# Shaping an antibody against a helix-turn-helix regulator

Our target was a helix-turn-helix transcriptional regulator from Actinomycetes, possibly just one domain of it. The site spanned helices, strands and loops, offering several arginines alongside aromatic and aliphatic side chains.

Here is the target: MPVSPDLSAPTVDLHTAADVLGIGRSTAYKLASAGDFPAKVIRAGRRYRVVSADLRRLISVDDAA

And here is the starting antibody Fv, which had no reliable modelled pose: VH: QVQLVQSGAEVKKPGSSVKVSCKASGGTFGEDAVSWVRQAPGQGLEWMGWILAAFDKTNYAQKFQGRVIITADESSNTAYMELNSLKSEDTAVYYCAKDGELYDSTNGGSITYAMDIWGQGTMVTVSS VL: DIVLTQTPLSLPVSLGDQASISCRSSQSLLHSNGNTYLHWYLQKPGQSPKLLIYKVSNRLSGVPDRFSGSGSGTDFTLKISRVEAEDLGVYFCSQDVNLDLLTFGAGTKLELK

The predicted pose of the binder on its target:
Amino acid sequence: MPVSPDLSAPTVDLHTAADVLGIGRSTAYKLASAGDFPAKVIRAGRRYRVVSADLRRLISVDDAA
Amino acid sequence: QVQLVQSGAEVKKPGSSVKVSCKASGGTFGEDAVSWVRQAPGQGLEWMGWILAAFDKTNYAQKFQGRVIITADESSNTAYMELNSLKSEDTAVYYCAKDGELYDSTNGGSITYAMDIWGQGTMVTVSS
Amino acid sequence: DIVLTQTPLSLPVSLGDQASISCRSSQSLLHSNGNTYLHWYLQKPGQSPKLLIYKVSNRLSGVPDRFSGSGSGTDFTLKISRVEAEDLGVYFCSQDVNLDLLTFGAGTKLELK
């Protein structure tokens, strides 16, 4: 049951952020771990989470097209 | 609740290989890491490596680098640990453990992950 | 490698005693992100290890409040305010400050006198 990602929470998981930005999953992990992910990331155990406010900002720029 | 069910006990000869399976039931691995930890008889716990299958990421303990291969098959919800070139000192119980999503109440609250779900263990005996 | 040293290695108790287990790390377990990656596990006889406490002081759901974790930097303590029979077993501390290396302490066996 597909739904639009919920970006109202303070963070989203890296997979969701990668899907929103059209980045492959393994690439997203490499970028996050290198500090090069397009939105701010936070380490959570062995995973990364993405700050929703940054992700929303990137999406609104994409709407200009 | 997800449960981890491991393959049965194995008896192996020195120089051979073993592949232990770890199947998630009642759910999937999802985006969670699966670690492999072993325990020789009467000894402590020794981490071997982890996999984040959803991200094509593996990490191996240096001691096992080149001898261990950790894989996962998302279609069967099964992770695998293969240990090659077995020696008698590889006799141990081998556990898989999955990270679960947990709440951390510090720093204003946050989501974190830690190994909260463990398989039952698989005894691997290496003897001539 | 980050070495975790547990003391004592064996802790004989009577039921109802308070128990205290120390874990000392060769390096600080405080990450630059402000988190301290020190965890506690219990392995009861014949069972798999089970997570009790993560990130120093967070009890896993279902862990009784007689268990408490504390500490910072390199020195950590697990306390059991009143030991019950179900608490017997081997306690391990662990760390994963850096994702490429997880280590465990050697364990503390909590056993009846």

Antibody residues carry HC or LC, for heavy or light chain, and are numbered sequentially along each; unlabelled residues belong to the target. Every structure and binding outcome was computed rather than measured. Each design was compared with the parent sequence, meaning the best so far.

## 1. HC D99N + LC D96S

Once HC D99N + LC D96S was adopted, the antibody was predicted to bind more loosely. The swaps removed an acid from each third CDR loop, perhaps weakening attraction to the arginines. Neither version had a dependable pose, so contacts could not explain the loss. We kept the starting sequence.

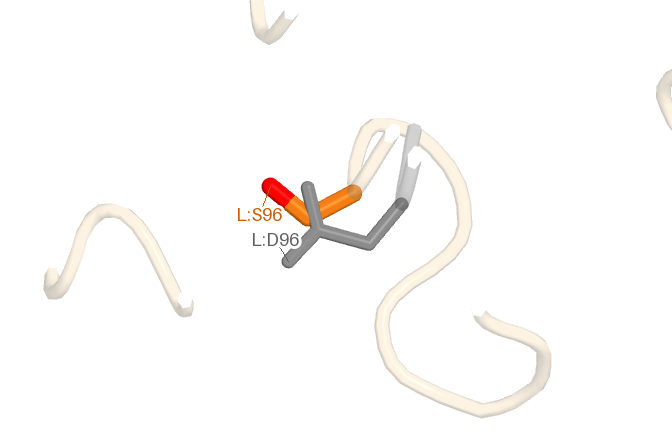
LC D96S, with the old binder overlaid on the new pose and no target residue near enough to draw; close-ups show old side chains gray, new ones orange and target residues blue. These views use one predicted model apiece and draw its polar contacts as dashes; only those that persist from model to model count as bonds in the text.

## 2. HC G30D + HC L52K + LC L60A

Against the parent sequence, HC G30D + HC L52K + LC L60A raised predicted affinity greatly, and a defined pose emerged. HC Asp30, in CDR-H1, formed a salt bridge with Arg47, despite lying near the like-charged Asp13. HC Lys52, in CDR-H2, packed against Tyr29 and Arg46 and hydrogen-bonded to Tyr29 and the Arg46 backbone. Lysine's long stem and polar tip can do both jobs, whereas leucine can only pack. LC Ala60 made no lasting contact. All three were carried forward, their individual contributions unresolved.

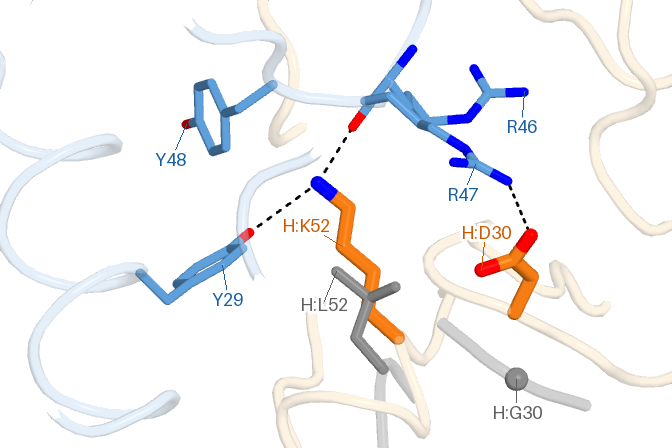
HC L52K and HC G30D with Tyr29, Arg46, Arg47 and Tyr48.

## 3. HC Y113V + HC A114K + LC V97T

According to the model, HC Y113V + HC A114K + LC V97T sharply decreased binding, leaving no reliable pose. In CDR-H3, HC Tyr113 had rested against Ala44 and Arg47, while HC Ala114 grazed Arg46. LC Val97 had hydrogen-bonded to Arg43 through its backbone. Losing the ring or putting lysine beside arginine could each have hurt. We discarded the set.

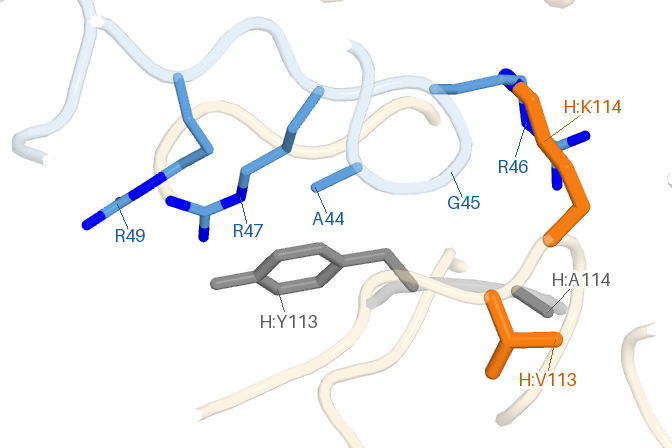
HC Y113V and HC A114K on the earlier pose, with Ala44, Arg46 and Arg47.

## 4. HC G109D + HC S110D

The predicted outcome for HC G109D + HC S110D was a gain over the parent sequence. Neither CDR-H3 position touched the target steadily, before or after, and HC Ala33 and HC Lys52 actually lost their packing against Arg46. The contacts did not explain the gain, though longer-range attraction to the arginines might. Both aspartates stayed.

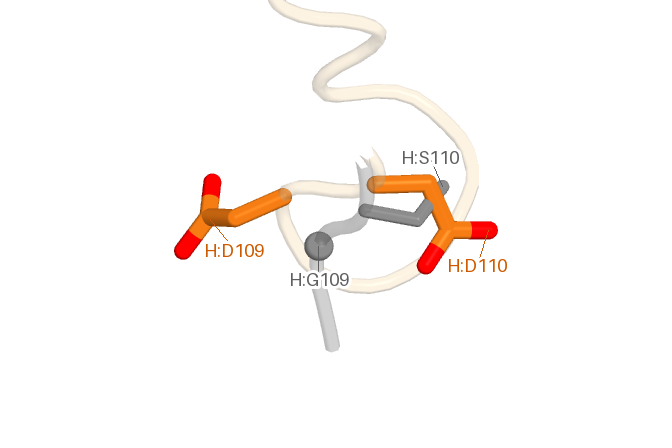
HC G109D and HC S110D, with no target residue within drawing range.

## 5. HC Y113H + LC L99F

HC Y113H + LC L99F likely made a far looser binder, one the model could not place. HC Tyr113 had packed against Ala44, Arg46 and Arg47, and LC Leu99, in CDR-L3, against Arg43, Arg46 and Tyr48. Histidine may have covered too little, or phenylalanine may have crowded its neighbours. Neither was kept.

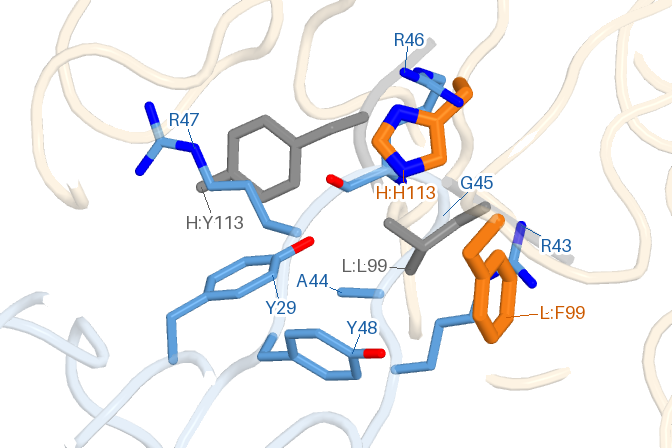
HC Y113H and LC L99F on the earlier pose, with Arg43, Ala44, Arg46, Arg47 and Tyr48.

## 6. HC F55L + HC T112S

With HC F55L + HC T112S in place, predicted binding was much looser and the pose became uncertain. HC Phe55, in CDR-H2, had lain against Leu14, Arg25 and Tyr29 on the helices. HC Thr112 had hydrogen-bonded to the Gly45 backbone. Serine retains a hydroxyl, so the lost flat ring was a plausible culprit, though untested alone. The parent sequence stood.

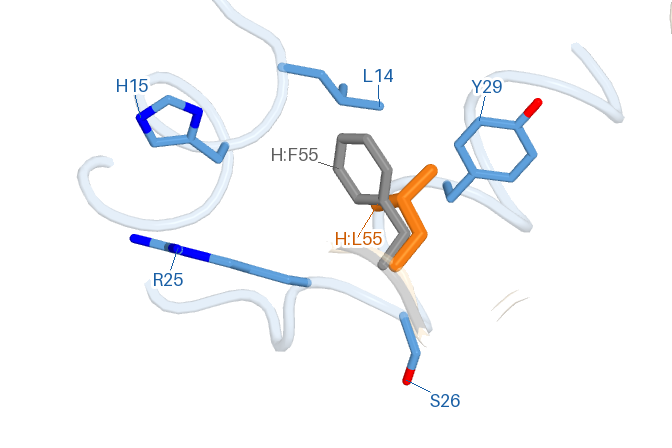
HC F55L on the earlier pose, with Leu14, Arg25 and Tyr29.

## 7. HC E31F + LC Y37H

Relative to the parent sequence, HC E31F + LC Y37H lowered computed affinity steeply, and no clear pose survived. HC Glu31 had packed against Asp13, Leu14, His15 and Arg47, hydrogen-bonding to His15 and to the backbone of Leu14 and His15. Phenylalanine's side chain cannot accept such bonds. In CDR-L1, LC Tyr37 had leaned on Arg43, which a smaller ring might cover less well. We dropped both.

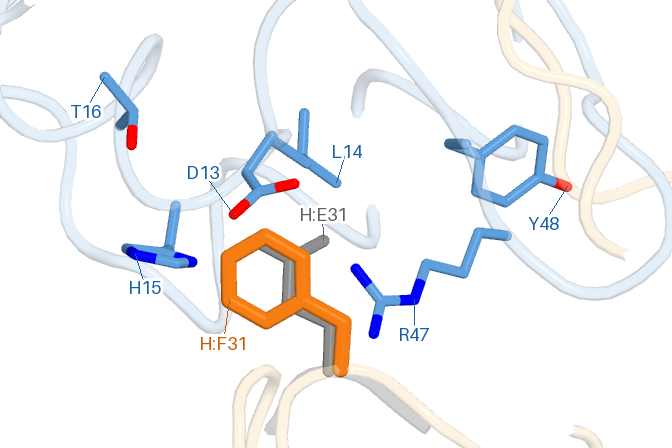
HC E31F on the earlier pose, with Asp13, Leu14, His15 and Arg47.

## 8. HC A54S + LC L101A

In the model, HC A54S + LC L101A increased binding. HC Ala54 had only brushed Arg25, whereas serine's small hydroxyl hydrogen-bonded to His15. LC position 101 had no stable contact either way. The new bond was an appealing explanation, although the swaps were never separated. This design became the parent sequence.

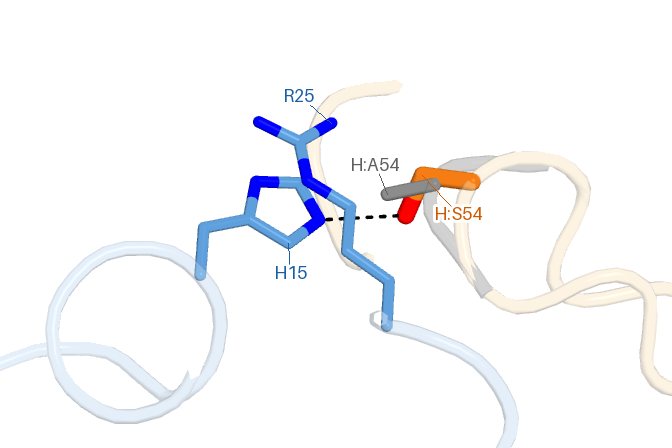
HC A54S with His15 and Arg25.

## 9. HC T106Y + HC G108P + LC D100N

For HC T106Y + HC G108P + LC D100N, the computed result was roughly a wash. These CDR-H3 and CDR-L3 positions made no persistent contact in either version, which may be why such different side chains were tolerated. We left the parent sequence alone.

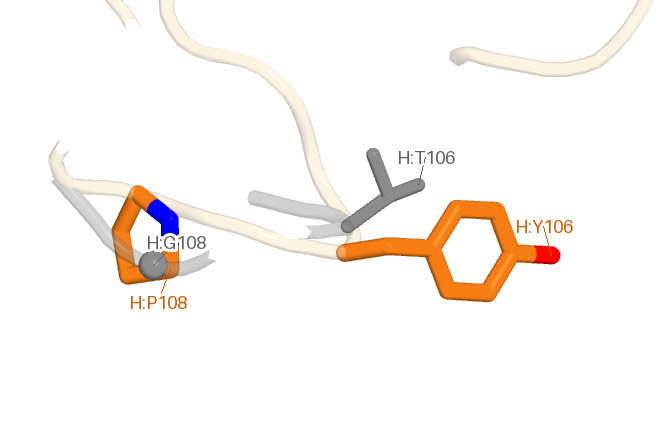
HC T106Y and HC G108P, with no target residue close enough to show.

## 10. HC F55S + LC Y37R + LC D96E

HC F55S + LC Y37R + LC D96E was expected to bind far more loosely, and it had no trustworthy pose. Serine removed the HC Phe55 ring from Leu14, His15, Arg25 and Tyr29. Arginine put a positive charge where LC Tyr37 had met Arg43. LC Asp96 had formed salt bridges with Arg43 and Arg46, and glutamate kept the charge but altered the reach. Any of these might have hurt, and none was retained.

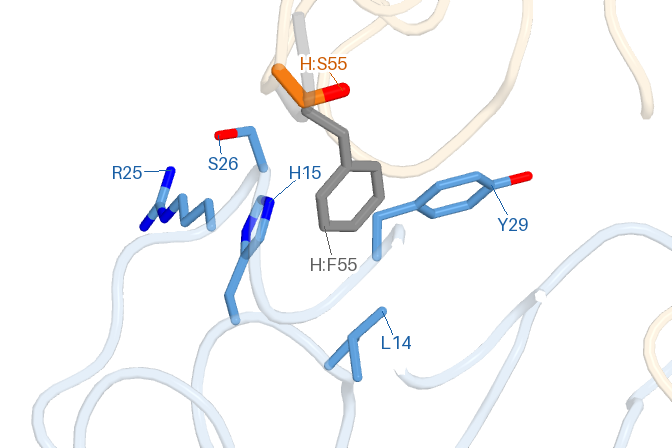
HC F55S on the earlier pose, with Leu14, His15, Arg25 and Tyr29.

## 11. HC E31D + HC K52N

Once HC E31D + HC K52N went in, modelled binding became much weaker, with no settled pose. Both swaps shortened a polar side chain. HC Glu31 had reached the backbone of Leu14 and His15, and HC Lys52 had linked Tyr29 to the Arg46 backbone. Perhaps one or both replacements fell short. We kept the longer residues.

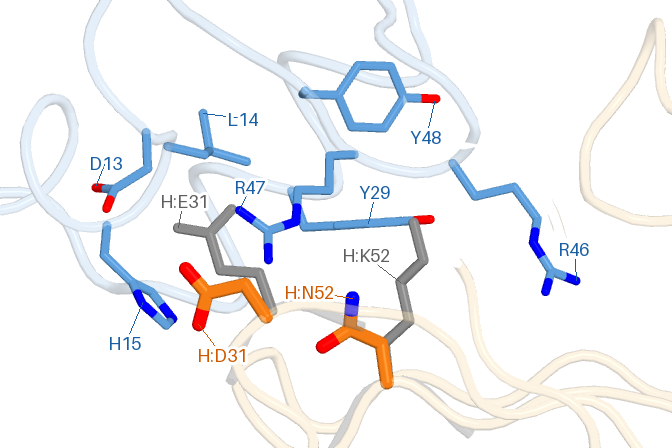
HC E31D and HC K52N with Leu14, His15, Tyr29 and Arg46.

## 12. HC S105P + HC D116A

Taking the parent sequence as baseline, HC S105P + HC D116A lowered predicted affinity. Neither CDR-H3 position held a target contact, yet the interface shifted. HC Glu101 gained a salt bridge with Arg47, and HC Thr112 traded the Gly45 backbone for those of Ala44 and Arg46. HC Glu31 stopped packing against Leu14 and Arg47. A reshaped loop may have cost more than the new bonds returned, so the pair was set aside.

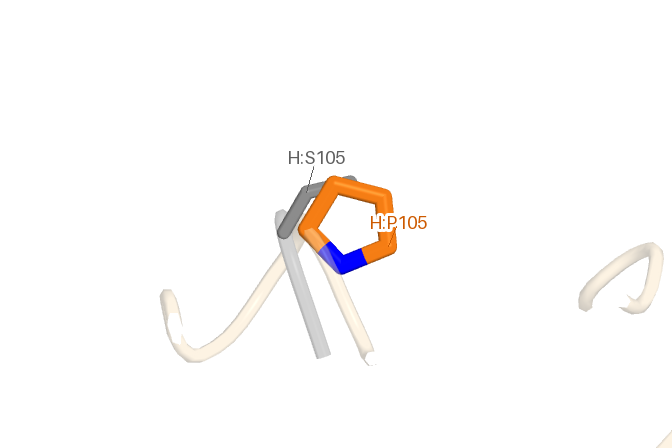
HC S105P, with no target residue near enough to appear.

## 13. HC D99R + LC L99T + LC L102Y

By the model's account, HC D99R + LC L99T + LC L102Y decreased binding drastically and left the pose unresolved. All three original residues had packed against Arg46, with HC Asp99 also forming a salt bridge. Reversing that charge probably introduced repulsion, while replacing the leucines changed the nonpolar surface around the arginine. The parent sequence remained.

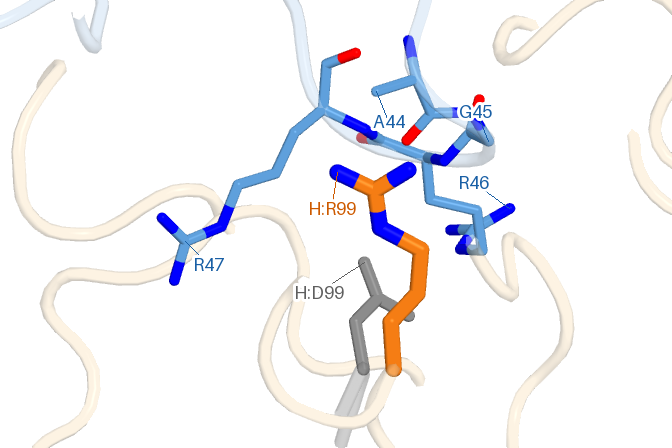
HC D99R on the earlier pose, with Ala44, Gly45, Arg46 and Arg47.

## 14. HC T58I + HC Y103R

The modelled outcome for HC T58I + HC Y103R was essentially a tie. Neither position, in CDR-H2 and CDR-H3 respectively, engaged the target before or after. Even an added positive charge seemed tolerable away from the contacts. We carried neither forward.

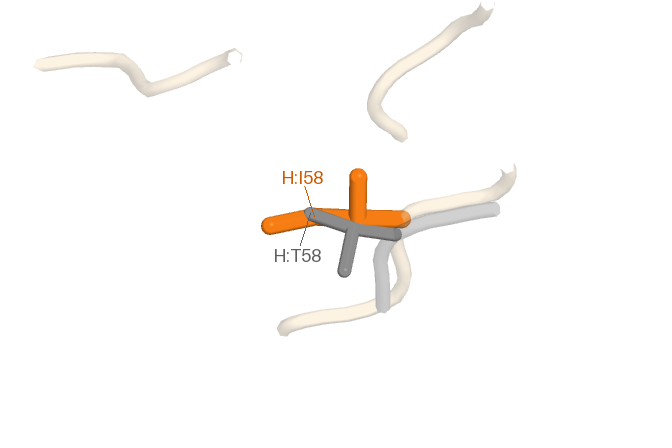
HC T58I, with no target residue in drawing range.

## 15. HC E31N + HC Y113K

HC E31N + HC Y113K likely gave a much looser binder, without a credible pose. Asparagine was shorter than HC Glu31 and neutral, so it may have held the Leu14 and His15 backbone poorly. Lysine replaced the HC Tyr113 ring with a positive charge near Arg47. Both were discarded.

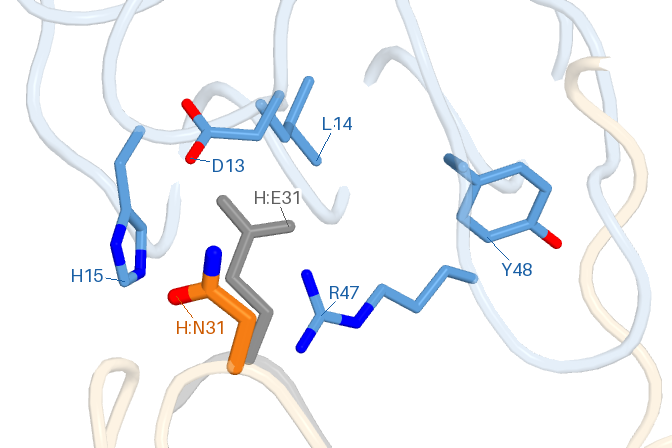
HC E31N on the earlier pose, with Asp13, Leu14, His15 and Arg47.

## 16. HC D32S + HC Y113R + HC M115Q

With HC D32S + HC Y113R + HC M115Q adopted, the antibody was predicted to bind far more loosely and could not be placed reliably. Serine gave up the salt bridge from HC Asp32 to Arg47, while arginine displaced the tyrosine beside that same target residue. HC Met115 had only skimmed Arg46. A less favorable charge balance was plausible, and we kept the parent sequence.

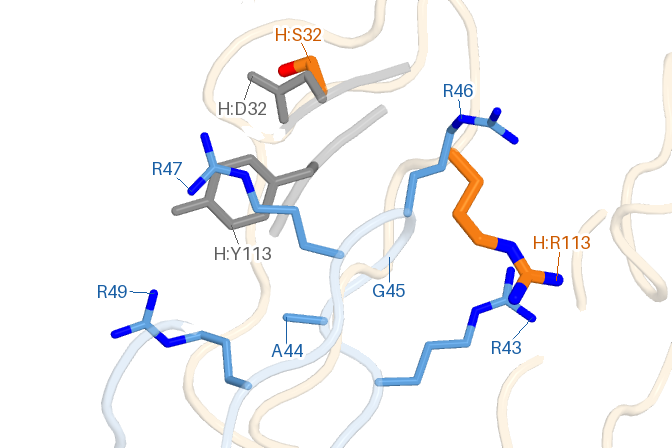
HC Y113R and HC D32S on the earlier pose, with Ala44, Arg46 and Arg47.

## What the predictions favor

Design 8 was the overall best, with a confident modelled interface and far stronger predicted binding than the start. It carried HC G30D + HC L52K + HC A54S + HC G109D + HC S110D + LC L60A + LC L101A.

Here is its sequence: VH: QVQLVQSGAEVKKPGSSVKVSCKASGGTFDEDAVSWVRQAPGQGLEWMGWIKASFDKTNYAQKFQGRVIITADESSNTAYMELNSLKSEDTAVYYCAKDGELYDSTNGDDITYAMDIWGQGTMVTVSS VL: DIVLTQTPLSLPVSLGDQASISCRSSQSLLHSNGNTYLHWYLQKPGQSPKLLIYKVSNRASGVPDRFSGSGSGTDFTLKISRVEAEDLGVYFCSQDVNLDALTFGAGTKLELK

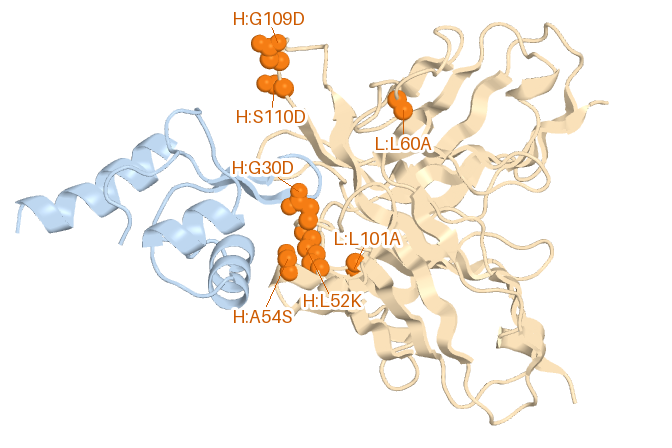
The final complex, target pale blue and binder pale orange, with side chains changed from the start as orange spheres.

So what did this target want? Since swaps always came in groups, each preference is an inference. At the arginines, the predictions favored acids: HC Asp30 and HC Asp32 for Arg47, HC Asp99 for Arg46, and LC Asp96 for Arg43 and Arg46. They also favored packing around those arginines, from the rings of HC Tyr113 and LC Tyr37 and from LC Leu99 and LC Leu102, supported by backbone hydrogen bonds.

On the helices, they favored an aromatic ring at HC Phe55, a small hydroxyl at HC Ser54 for His15, and long polar side chains at HC Glu31 and HC Lys52. The changes to avoid were shortening those long side chains, replacing the contacting rings, and removing acids or adding positive charge directly beside the arginines.